Reshaping a nanobody against an ATP-cone domain

The target is an ATP-cone domain-containing protein, possibly just one domain of it: MTLVVKRKGRKEAFDEKKLYASIFAACQECGLENEKSEHISEKIVHELNAHLKDRHEVNSTEIFGFVIEKLARLNEAVAFMYETHRDLVRS

The starting binder is a nanobody: QVQLVESGGGLVQAGASLRLSCAASGSIDDSSVVLIGWYRQAPGKQRELVAAINVRKGRTNYADSVKGRFTISRDRAKNMVYLQMNSLKPEDTAVYYCNFRFKDGGEKYESWGQGTQVTVSS

Structure prediction before any mutation:
């Protein structure tokens, strides 16, 4: 099980359902249909799981960078909104 | 509180241009503004992002369907936001909404305008 190291040092288990939901919400805000939103969300989570294979720990910034890069290749507006949502919640 | 009023909508022929305006009023702390955006909602569809400015990063983004045709801009001194819409298509028919999103001292909030109708006839 991969642990995510948050910016303030706290560690938590990688929660792929939370990541999926965040990507899906960004897709919906950009007006994508449910089917396409599900496809993008599933694809990014799958690729991230493969990227994290055999990793014990990963920084949250590495996860964020990976997701943004992959999203931008699929839909620049979704990547933009995903990043903006994170900016609104960061302390 | 911040109030937003959109204007500039109307009925136009395909290929025409329109400029939407969003007047922002009330107590605006510019340092608290994170996102300024234009959204639209067509009948039977959900509201979607059209164009946005991430104010803190100084970046803009557009929906693929409007890239090269629409331009978002801001006049900070006048508290105005604009959407220049060129080469309009029937698919651009929607109610257009202005949105500001704020973060102040850890609290976040947003304001929406009432919307302005844009109708593009074929």
């Amino acid at each position: 099980m991969t642990l995510v190291v948050k910016r303030k040092g706290r560690k938590e288990a990688f929660d792929e359902k939370k990541l999926y939901a965040s990507i899906f919400a960004a897709c919906q805000e950009c007006g994508l249909e449910n089917e396409k939103s599900e496809h993008i969300s599933e694809k990014i989570v799958h690729e991230l799981n493969a990227h994290l294979k055999d990793r014990h720990e990963v920084n949250s910034t590495e996860i964020f960078g990976f997701v943004i890069e992959k999203l931008a290749r699929l839909n620049e507006a979704v990547a933009f909104m995903y990043e903006t949502h994170r900016d609104l919640v960061r302390s | 509180q911040v109030q937003l009023v959109e204007s500039g909508g109307g009925l136009v022929q395909a290929g025409a241009s329109l400029r939407l305006s969003c007047a922002a009023s009330g107590s605006i702390d510019d340092s608290s503004v994170v996102l300024i955006g234009w959204y639209r909602q067509a009948p039977g569809k959900q509201r979607e992002l059209v164009a946005a400015i991430n104010v803190r990063k100084g970046r803009t983004n557009y929906a693929d369907s409007v890239k090269g045709r629409f331009t978002i801009s801001r006049d900070r001194a006048k508290n105005m936001v604009y959407l220049q819409m060129n080469s309009l298509k029937p698919e651009d028919t929607a109610v257009y909404y202005c949105n500001f999103r704020f973060k102040d001292g850890g609290e976040k909030y947003e304001s929406w305008g009432q919307g302005t109708q844009v109708t593009v006839s074929s």

The site is mostly helical. It includes the target's hydrophobic Phe80, Met81 and Leu88, its acidic Glu29, Glu76, Glu83 and Asp87, and loop residues such as Leu32 and Arg90. The nanobody meets it with its three binding loops, CDR1 to CDR3, and part of its framework. Numbering runs sequentially along each chain, without an antibody scheme.

All structures and outcomes here are computed, so every binding effect is a prediction rather than a laboratory finding. Each trial makes swaps in the binder and is compared with the working design, the best one so far.

What happens with V34T and L35M in CDR1, plus R59L in CDR2? The variant comes out far behind in the prediction. In the starting binder, Val34 rests against the target's Leu88, Leu35 against its Phe80 and Thr84, and Arg59 forms a salt bridge with its Glu83. The swaps make one hydrophobic contact more polar, make another more flexible and remove a charge. The model finds no reliable placement for the variant, so we cannot tell which change matters most.

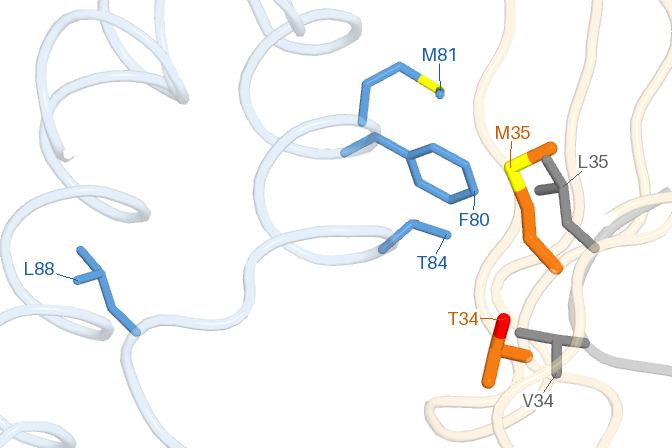
L35M and V34T near the target's Phe80, Thr84 and Leu88, with old side chains in gray, new ones in orange and target residues in blue. These views use one predicted model apiece and draw its polar contacts as dashes; the text follows the consensus of the predictions, so the two can differ.

How about G58R in CDR2 with K108P in CDR3? This pair ranks higher and becomes the working design. Position 58 makes no lasting contact as either glycine or arginine. Lys108 only grazed the target's Leu88 and Val89, whereas Pro108 settles against Leu88. Proline's nonpolar ring suits a leucine neighbor and may also stiffen the loop, though the gain belongs to the two swaps together.

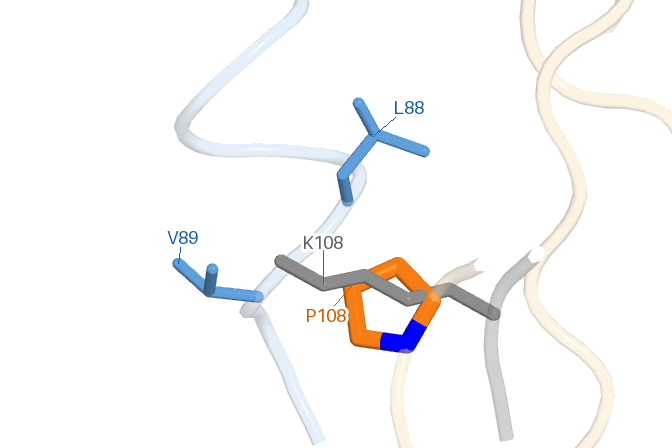
K108P beside the target's Leu88 and Val89.

What does R59K do on its own? The ranking hardly moves, and the swap is not kept. In the current model, the binder's Arg59 just brushes the target's Phe80, having lost its earlier salt bridge. Lysine restores that bridge to the target's Glu83 without a clear benefit. Exposed charge pairs compete with water, which may be why.

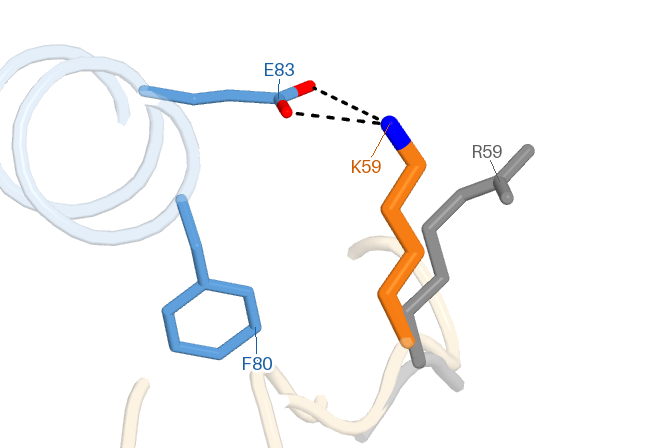
R59K near the target's Phe80 and Glu83.

What if K57R and R59S in CDR2 are combined with K103R in CDR3? The combination ranks lower. Lys57 lay along the target's Glu83 and paired with its Asp87, while Arg57 forms salt bridges with both. Ser59 skims the target's Phe80, as arginine did. Arg103 keeps the lysine's contact with the target's Leu88, reaches Ser91 and hydrogen bonds to the backbone of Leu88 and Arg90. The interface looks richer, so the contacts do not explain the decline.

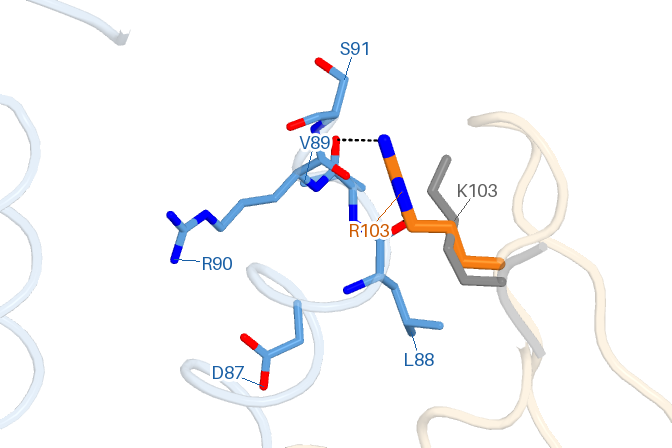
K103R beside the target's Leu88, Arg90 and Ser91.

How does the single CDR3 swap R101W fare? It falls far behind in the prediction. The binder's Arg101 does two jobs, leaning on the target's Leu88 and forming a salt bridge with its Glu29. Tryptophan keeps the leucine contact but has no charge to offer the glutamate. The lost pairing is a likely cause, although the bulk of the ring could contribute.

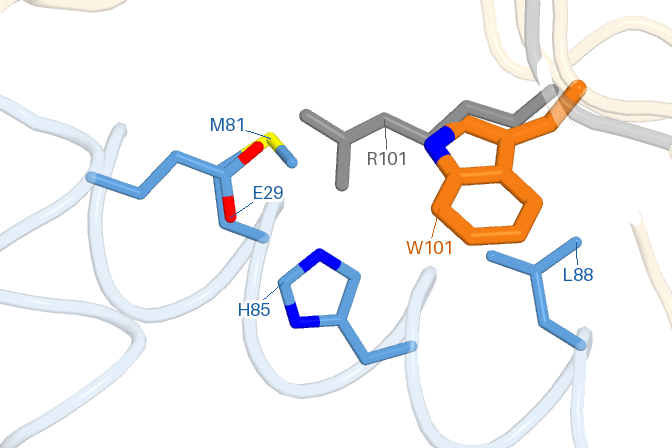
R101W with the target's Glu29, Met81 and Leu88.

What comes of T60V in CDR2 with K103Y in CDR3? The design ranks much lower. Position 60 only grazes the target's Phe80, before and after. Tyr103 retains the contact with the target's Leu88 and adds one with Arg90, but elsewhere the binder's Leu35 loses Phe80 and its Pro108 loses Leu88. The rigid ring may be unsettling nearby hydrophobic contacts, though neither swap is tested alone.

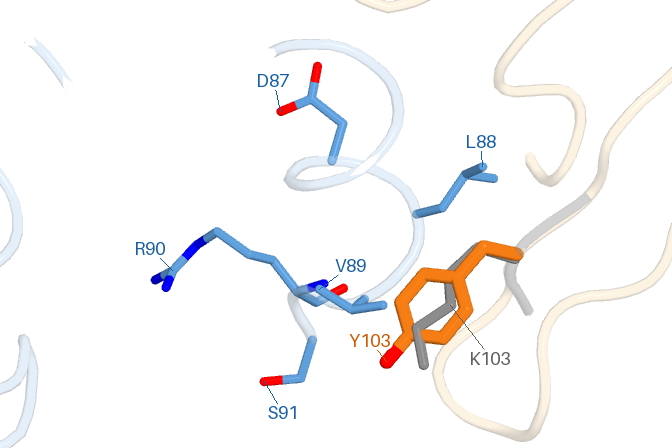
K103Y near the target's Leu88 and Arg90.

What is the effect of V34Y and L35K in CDR1? The variant lands far behind, and the model cannot place it with confidence. A large ring replaces the compact valine next to the target's Leu88, and a charge replaces the leucine against its Phe80 and Thr84. Crowding is plausible, as is the cost of burying a lysine. Together with the first trial, this suggests that CDR1 is well served by simple aliphatic side chains.

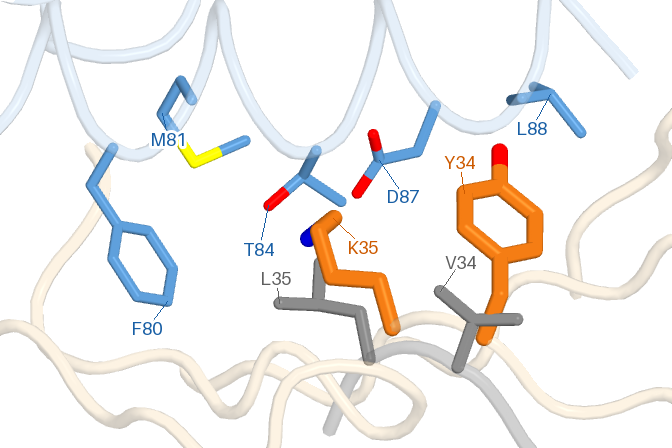
V34Y and L35K near the target's Phe80, Thr84 and Leu88.

Where do K57S in CDR2 and K103W in CDR3 leave the design? They put it much lower in the ranking, with no dependable model of the complex. Serine is short and neutral, so it cannot reproduce Lys57's salt bridge to the target's Asp87. Tryptophan puts a broad ring where the slender Lys103 lay against the target's Leu88. Either could hurt, and both swaps take positive charge away from a binder facing an acidic site.

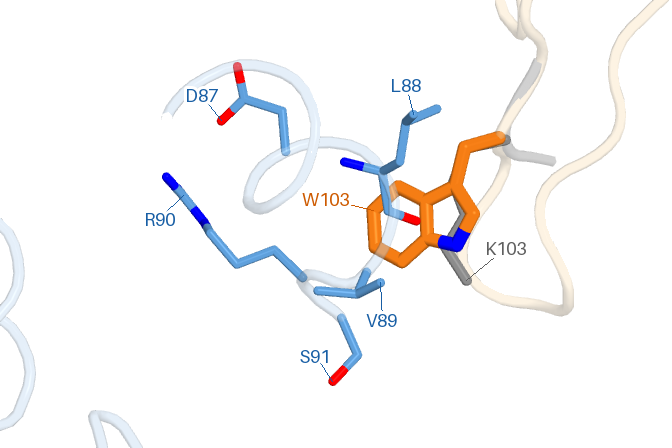
K103W, laid onto the earlier design's pose, near the target's Leu88 and Arg90.

What about A52S and N54W in CDR2, along with R101Q in CDR3? This set comes out far behind in the prediction, and its placement is uncertain. The binder's Ala52 and Asn54 both sat against the target's Phe80, with Asn54 also hydrogen bonding to Thr84 and Asp87. Serine adds polarity beside the aromatic ring, and tryptophan is unlikely to fit the asparagine's bonding arrangement. Glutamine at 101 also gives up the charge that paired with the target's Glu29. Any of these could account for the drop.

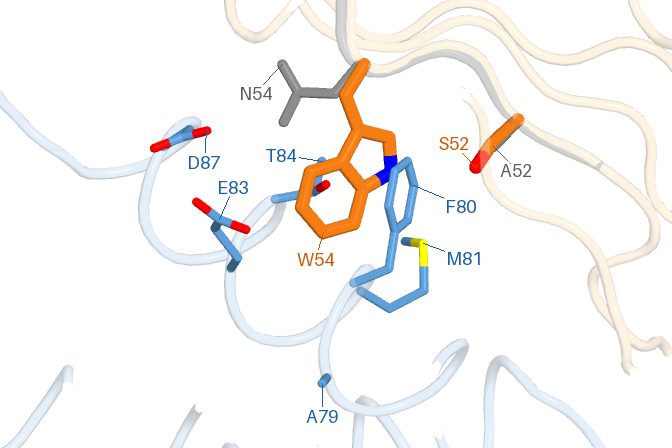
N54W and A52S, laid onto the earlier design's pose, near the target's Phe80, Thr84 and Asp87.

How do K57N in CDR2 and F102H in CDR3 compare with the working design? They rank far lower. Asn57 makes only glancing contact with the target's Glu83, and the bridge to Asp87 is gone. Position 102 stays marginal to the target's Leu88 with either ring. Elsewhere, the binder's Lys103 gains a hydrogen bond to the backbone of the target's Arg90, but its Asn54 loses the bond to Thr84, and its framework Gln46 lets go of Gln28 and Gly31 on the target. The missing charge is a reasonable suspect, although His102 could also alter the loop.

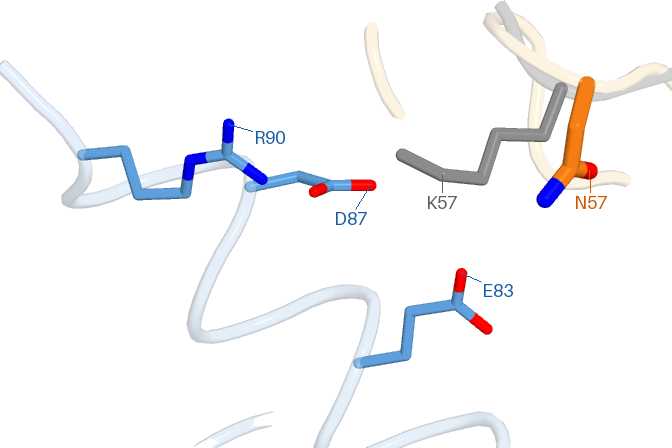
K57N near the target's Glu83 and Asp87.

What follows from K57E in CDR2 and P108R in CDR3? The variant comes out behind, and the nanobody sits in a different pose. Glu57 leaves the target's Glu83 and Asp87, instead touching its Leu32, pairing with its Lys36 and hydrogen bonding to its Asn75. Arg108 trades the proline's contact with the target's Leu88 for Phe80 and a salt bridge with Glu83. A glutamate would be repelled by the acidic patch that Lys57 faced, which may help explain the move.

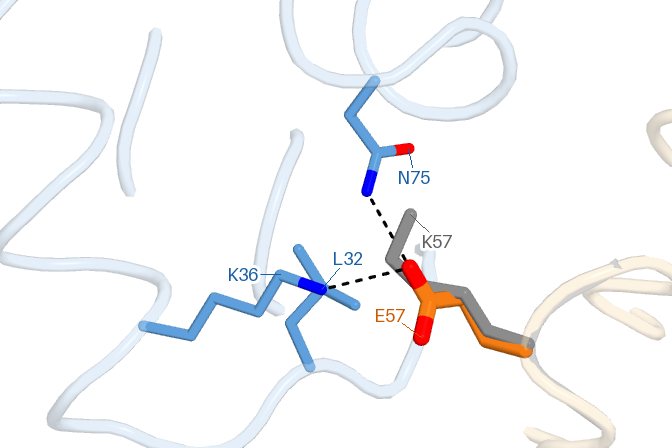
K57E, with the old binder laid onto the new pose, near the target's Leu32, Lys36 and Asn75.

What do two tyrosines in CDR2, N54Y and R59Y, do? They send the design far down the ranking, and no trustworthy pose emerges. Both positions lie by the target's Phe80, where aromatic stacking is conceivable. But Asn54 also supplied hydrogen bonds to the target's Thr84 and Asp87, and Arg59 supplied positive charge near its Glu83. Both variants with a ring at 54 fare badly, hinting at limited room, though each carries other swaps.

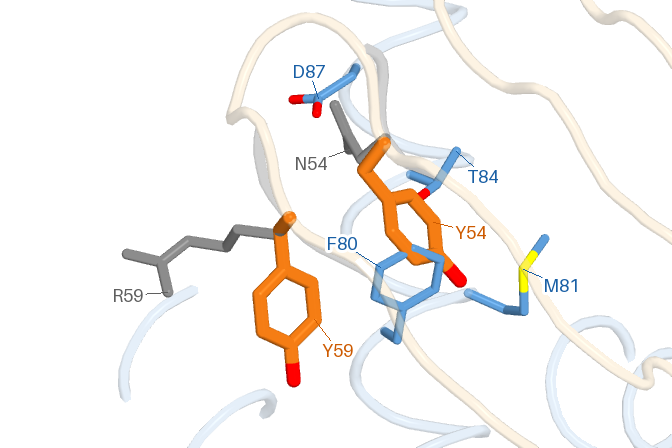
N54Y and R59Y, laid onto the earlier design's pose, near the target's Phe80, Thr84 and Asp87.

What happens when K57R is made alone? It comes out ahead in the prediction and joins the working design. The binder's Arg57 lies against both Glu83 and Asp87 of the target and forms salt bridges with both, where lysine bridged only to Asp87. The binder's Asn61 also gains contact with the target's Ala77. The two acids sit about one helical turn apart, a spacing that arginine's broad charged tip seems well suited to span. The earlier decline with K57R therefore probably involved its companions, R59S and K103R.

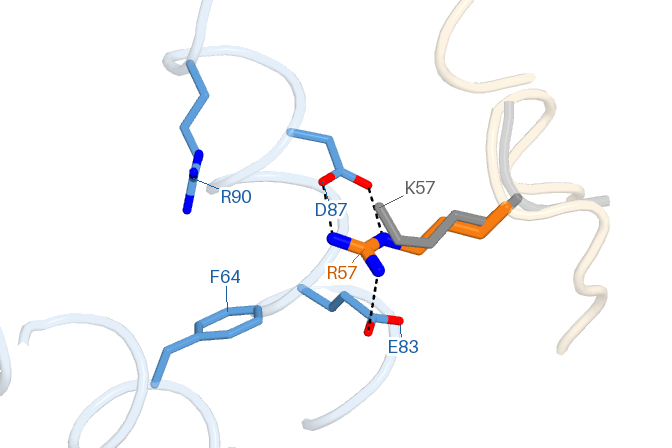
K57R with the target's Glu83 and Asp87.

How does the design respond to V55T and R59K in CDR2, plus R101K in CDR3? It ranks higher, and all three swaps are carried forward. Position 55 has no consistent target contact either way. Arg59 is once more paired with the target's Glu83 in the preceding model, and Lys59 keeps that bridge while also resting on Phe80. Lys101 preserves the arginine's contacts with the target's Glu29 and Leu88.

The binder's framework Leu49 shifts its backbone hydrogen bond from the target's Glu29 to Cys30, and the binder's Glu110 comes close to Glu29, a potentially repulsive pairing. The slimmer lysines may allow a better overall fit, but no single swap can take the credit, and R59K alone made little difference earlier.

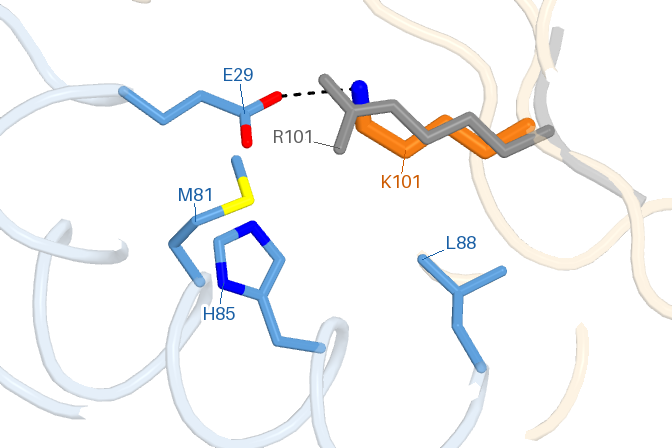
R101K with the target's Glu29 and Leu88.

What does R57L change in CDR2? The design comes out behind in the prediction. Leucine still touches the target's Glu83, but loses contact with Asp87 and cannot form a salt bridge with either. Because this swap is isolated, it is good evidence that nonpolar contact alone is not enough here. That fits the lower rankings of the variants carrying serine, asparagine or glutamate at 57.

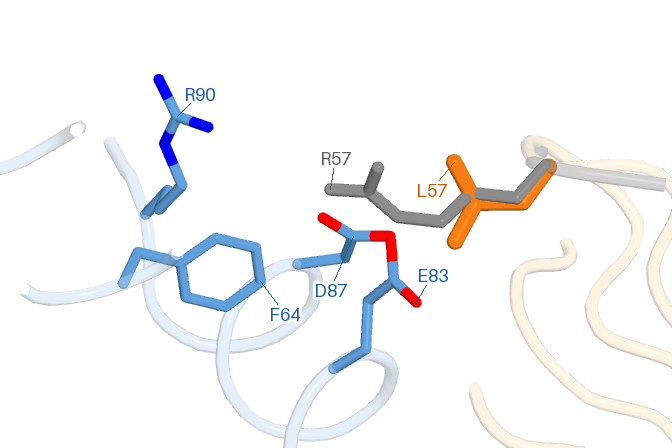
R57L near the target's Glu83 and Asp87.

What about T55S and K59R, both in CDR2? The pair ranks lower. Ser55, like threonine, stays clear of the target. Arg59 keeps the bridge to the target's Glu83 but gives up the lysine's contact with Phe80. The binder's Leu49 returns its backbone bond to the target's Glu29, and the binder's Glu110 moves away from that acid. Losing the Phe80 contact may outweigh the eased repulsion, although an indirect effect of Ser55 remains possible.

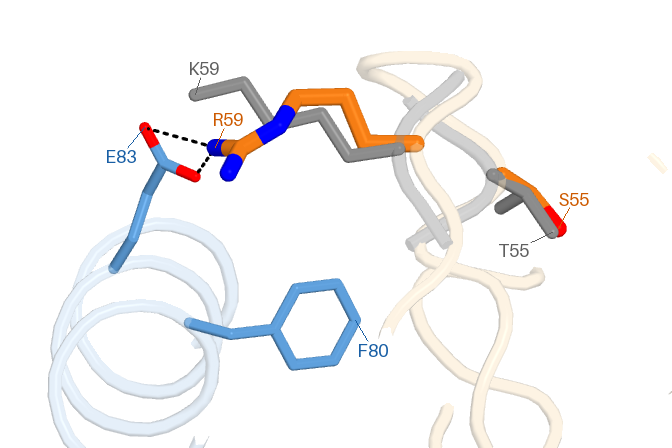
K59R and T55S, with the target's Phe80 and Glu83.

How does V34L in CDR1 fare? It finishes roughly level, so valine stays. Leu34 keeps the contact with the target's Leu88 and extends to Asp87. The binder's Gln46, Leu49 and Arg56 gain hydrogen bonds to the target's Gln28, Glu29 backbone and Asp87 backbone, respectively, and its Glu110 withdraws from Glu29. These apparent gains bring no clear advantage, but the position seems to tolerate a slightly larger aliphatic side chain.

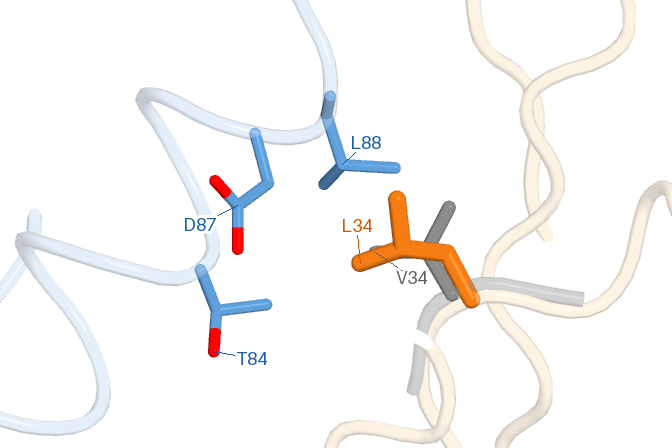
V34L beside the target's Asp87 and Leu88.

What does T60F do in CDR2? The ranking is essentially unchanged, and the swap is left out. Despite its size, the binder's Phe60 only brushes the target's Phe80, just as threonine did. The side chain probably points away from the interface, giving the rings little chance to stack.

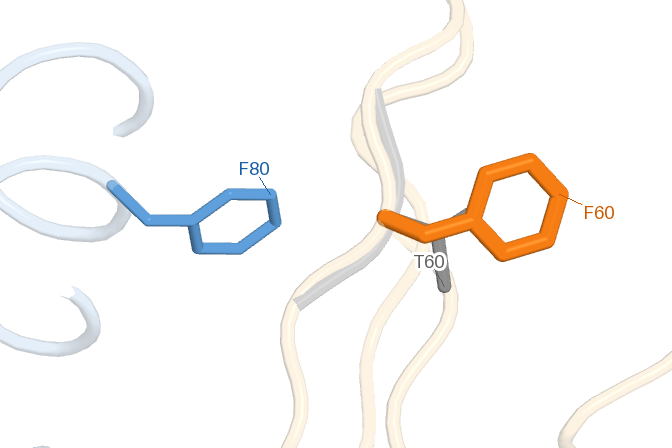
T60F near the target's Phe80.

The best design overall carries V55T, K57R, G58R, R59K, R101K and K108P. It ranks far higher than the starting nanobody, and its predicted interface is confident. Its sequence is: QVQLVESGGGLVQAGASLRLSCAASGSIDDSSVVLIGWYRQAPGKQRELVAAINTRRRKTNYADSVKGRFTISRDRAKNMVYLQMNSLKPEDTAVYYCNFKFKDGGEPYESWGQGTQVTVSS

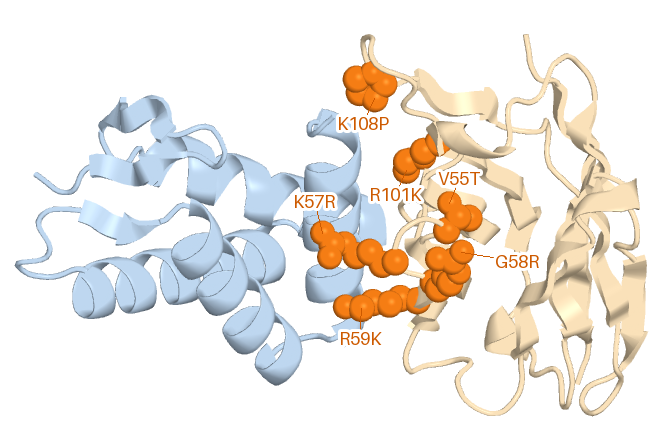
The whole final complex, with the target in pale blue, the binder in pale orange and side chains that differ from the start as orange spheres.

For this target, the predictions favor close hydrophobic contact flanked by positive charges. The target's Phe80 is covered by the binder's Leu35, Ala52, Asn54, Lys59 and Asn61, with the small, polar Asn54 also bonding to Thr84 and Asp87. The target's Leu88 is met by the binder's Val34, Pro108 and the hydrocarbon stems of Lys101 and Lys103. Valine and leucine serve about equally at 34.

The clearest preference is for arginine at binder position 57, spanning the target's Glu83 and Asp87. The predictions also favor a positive side chain at 101 for the target's Glu29 and, less certainly, lysine at 59 for Glu83. The framework's Tyr39, Gln46, Leu49 and Lys67 complete the interface along the target's Glu29 to Leu32, Met81 and Glu76, though none was varied.

The predictions disfavor neutral or acidic residues at binder position 57 and tryptophan at 101. From combined swaps, they also caution against large rings at 34, 54 and 103, and against a charge at 35. Extra contacts alone do not reliably raise the ranking, so the favored design matches each side chain's size and charge to the patch it faces.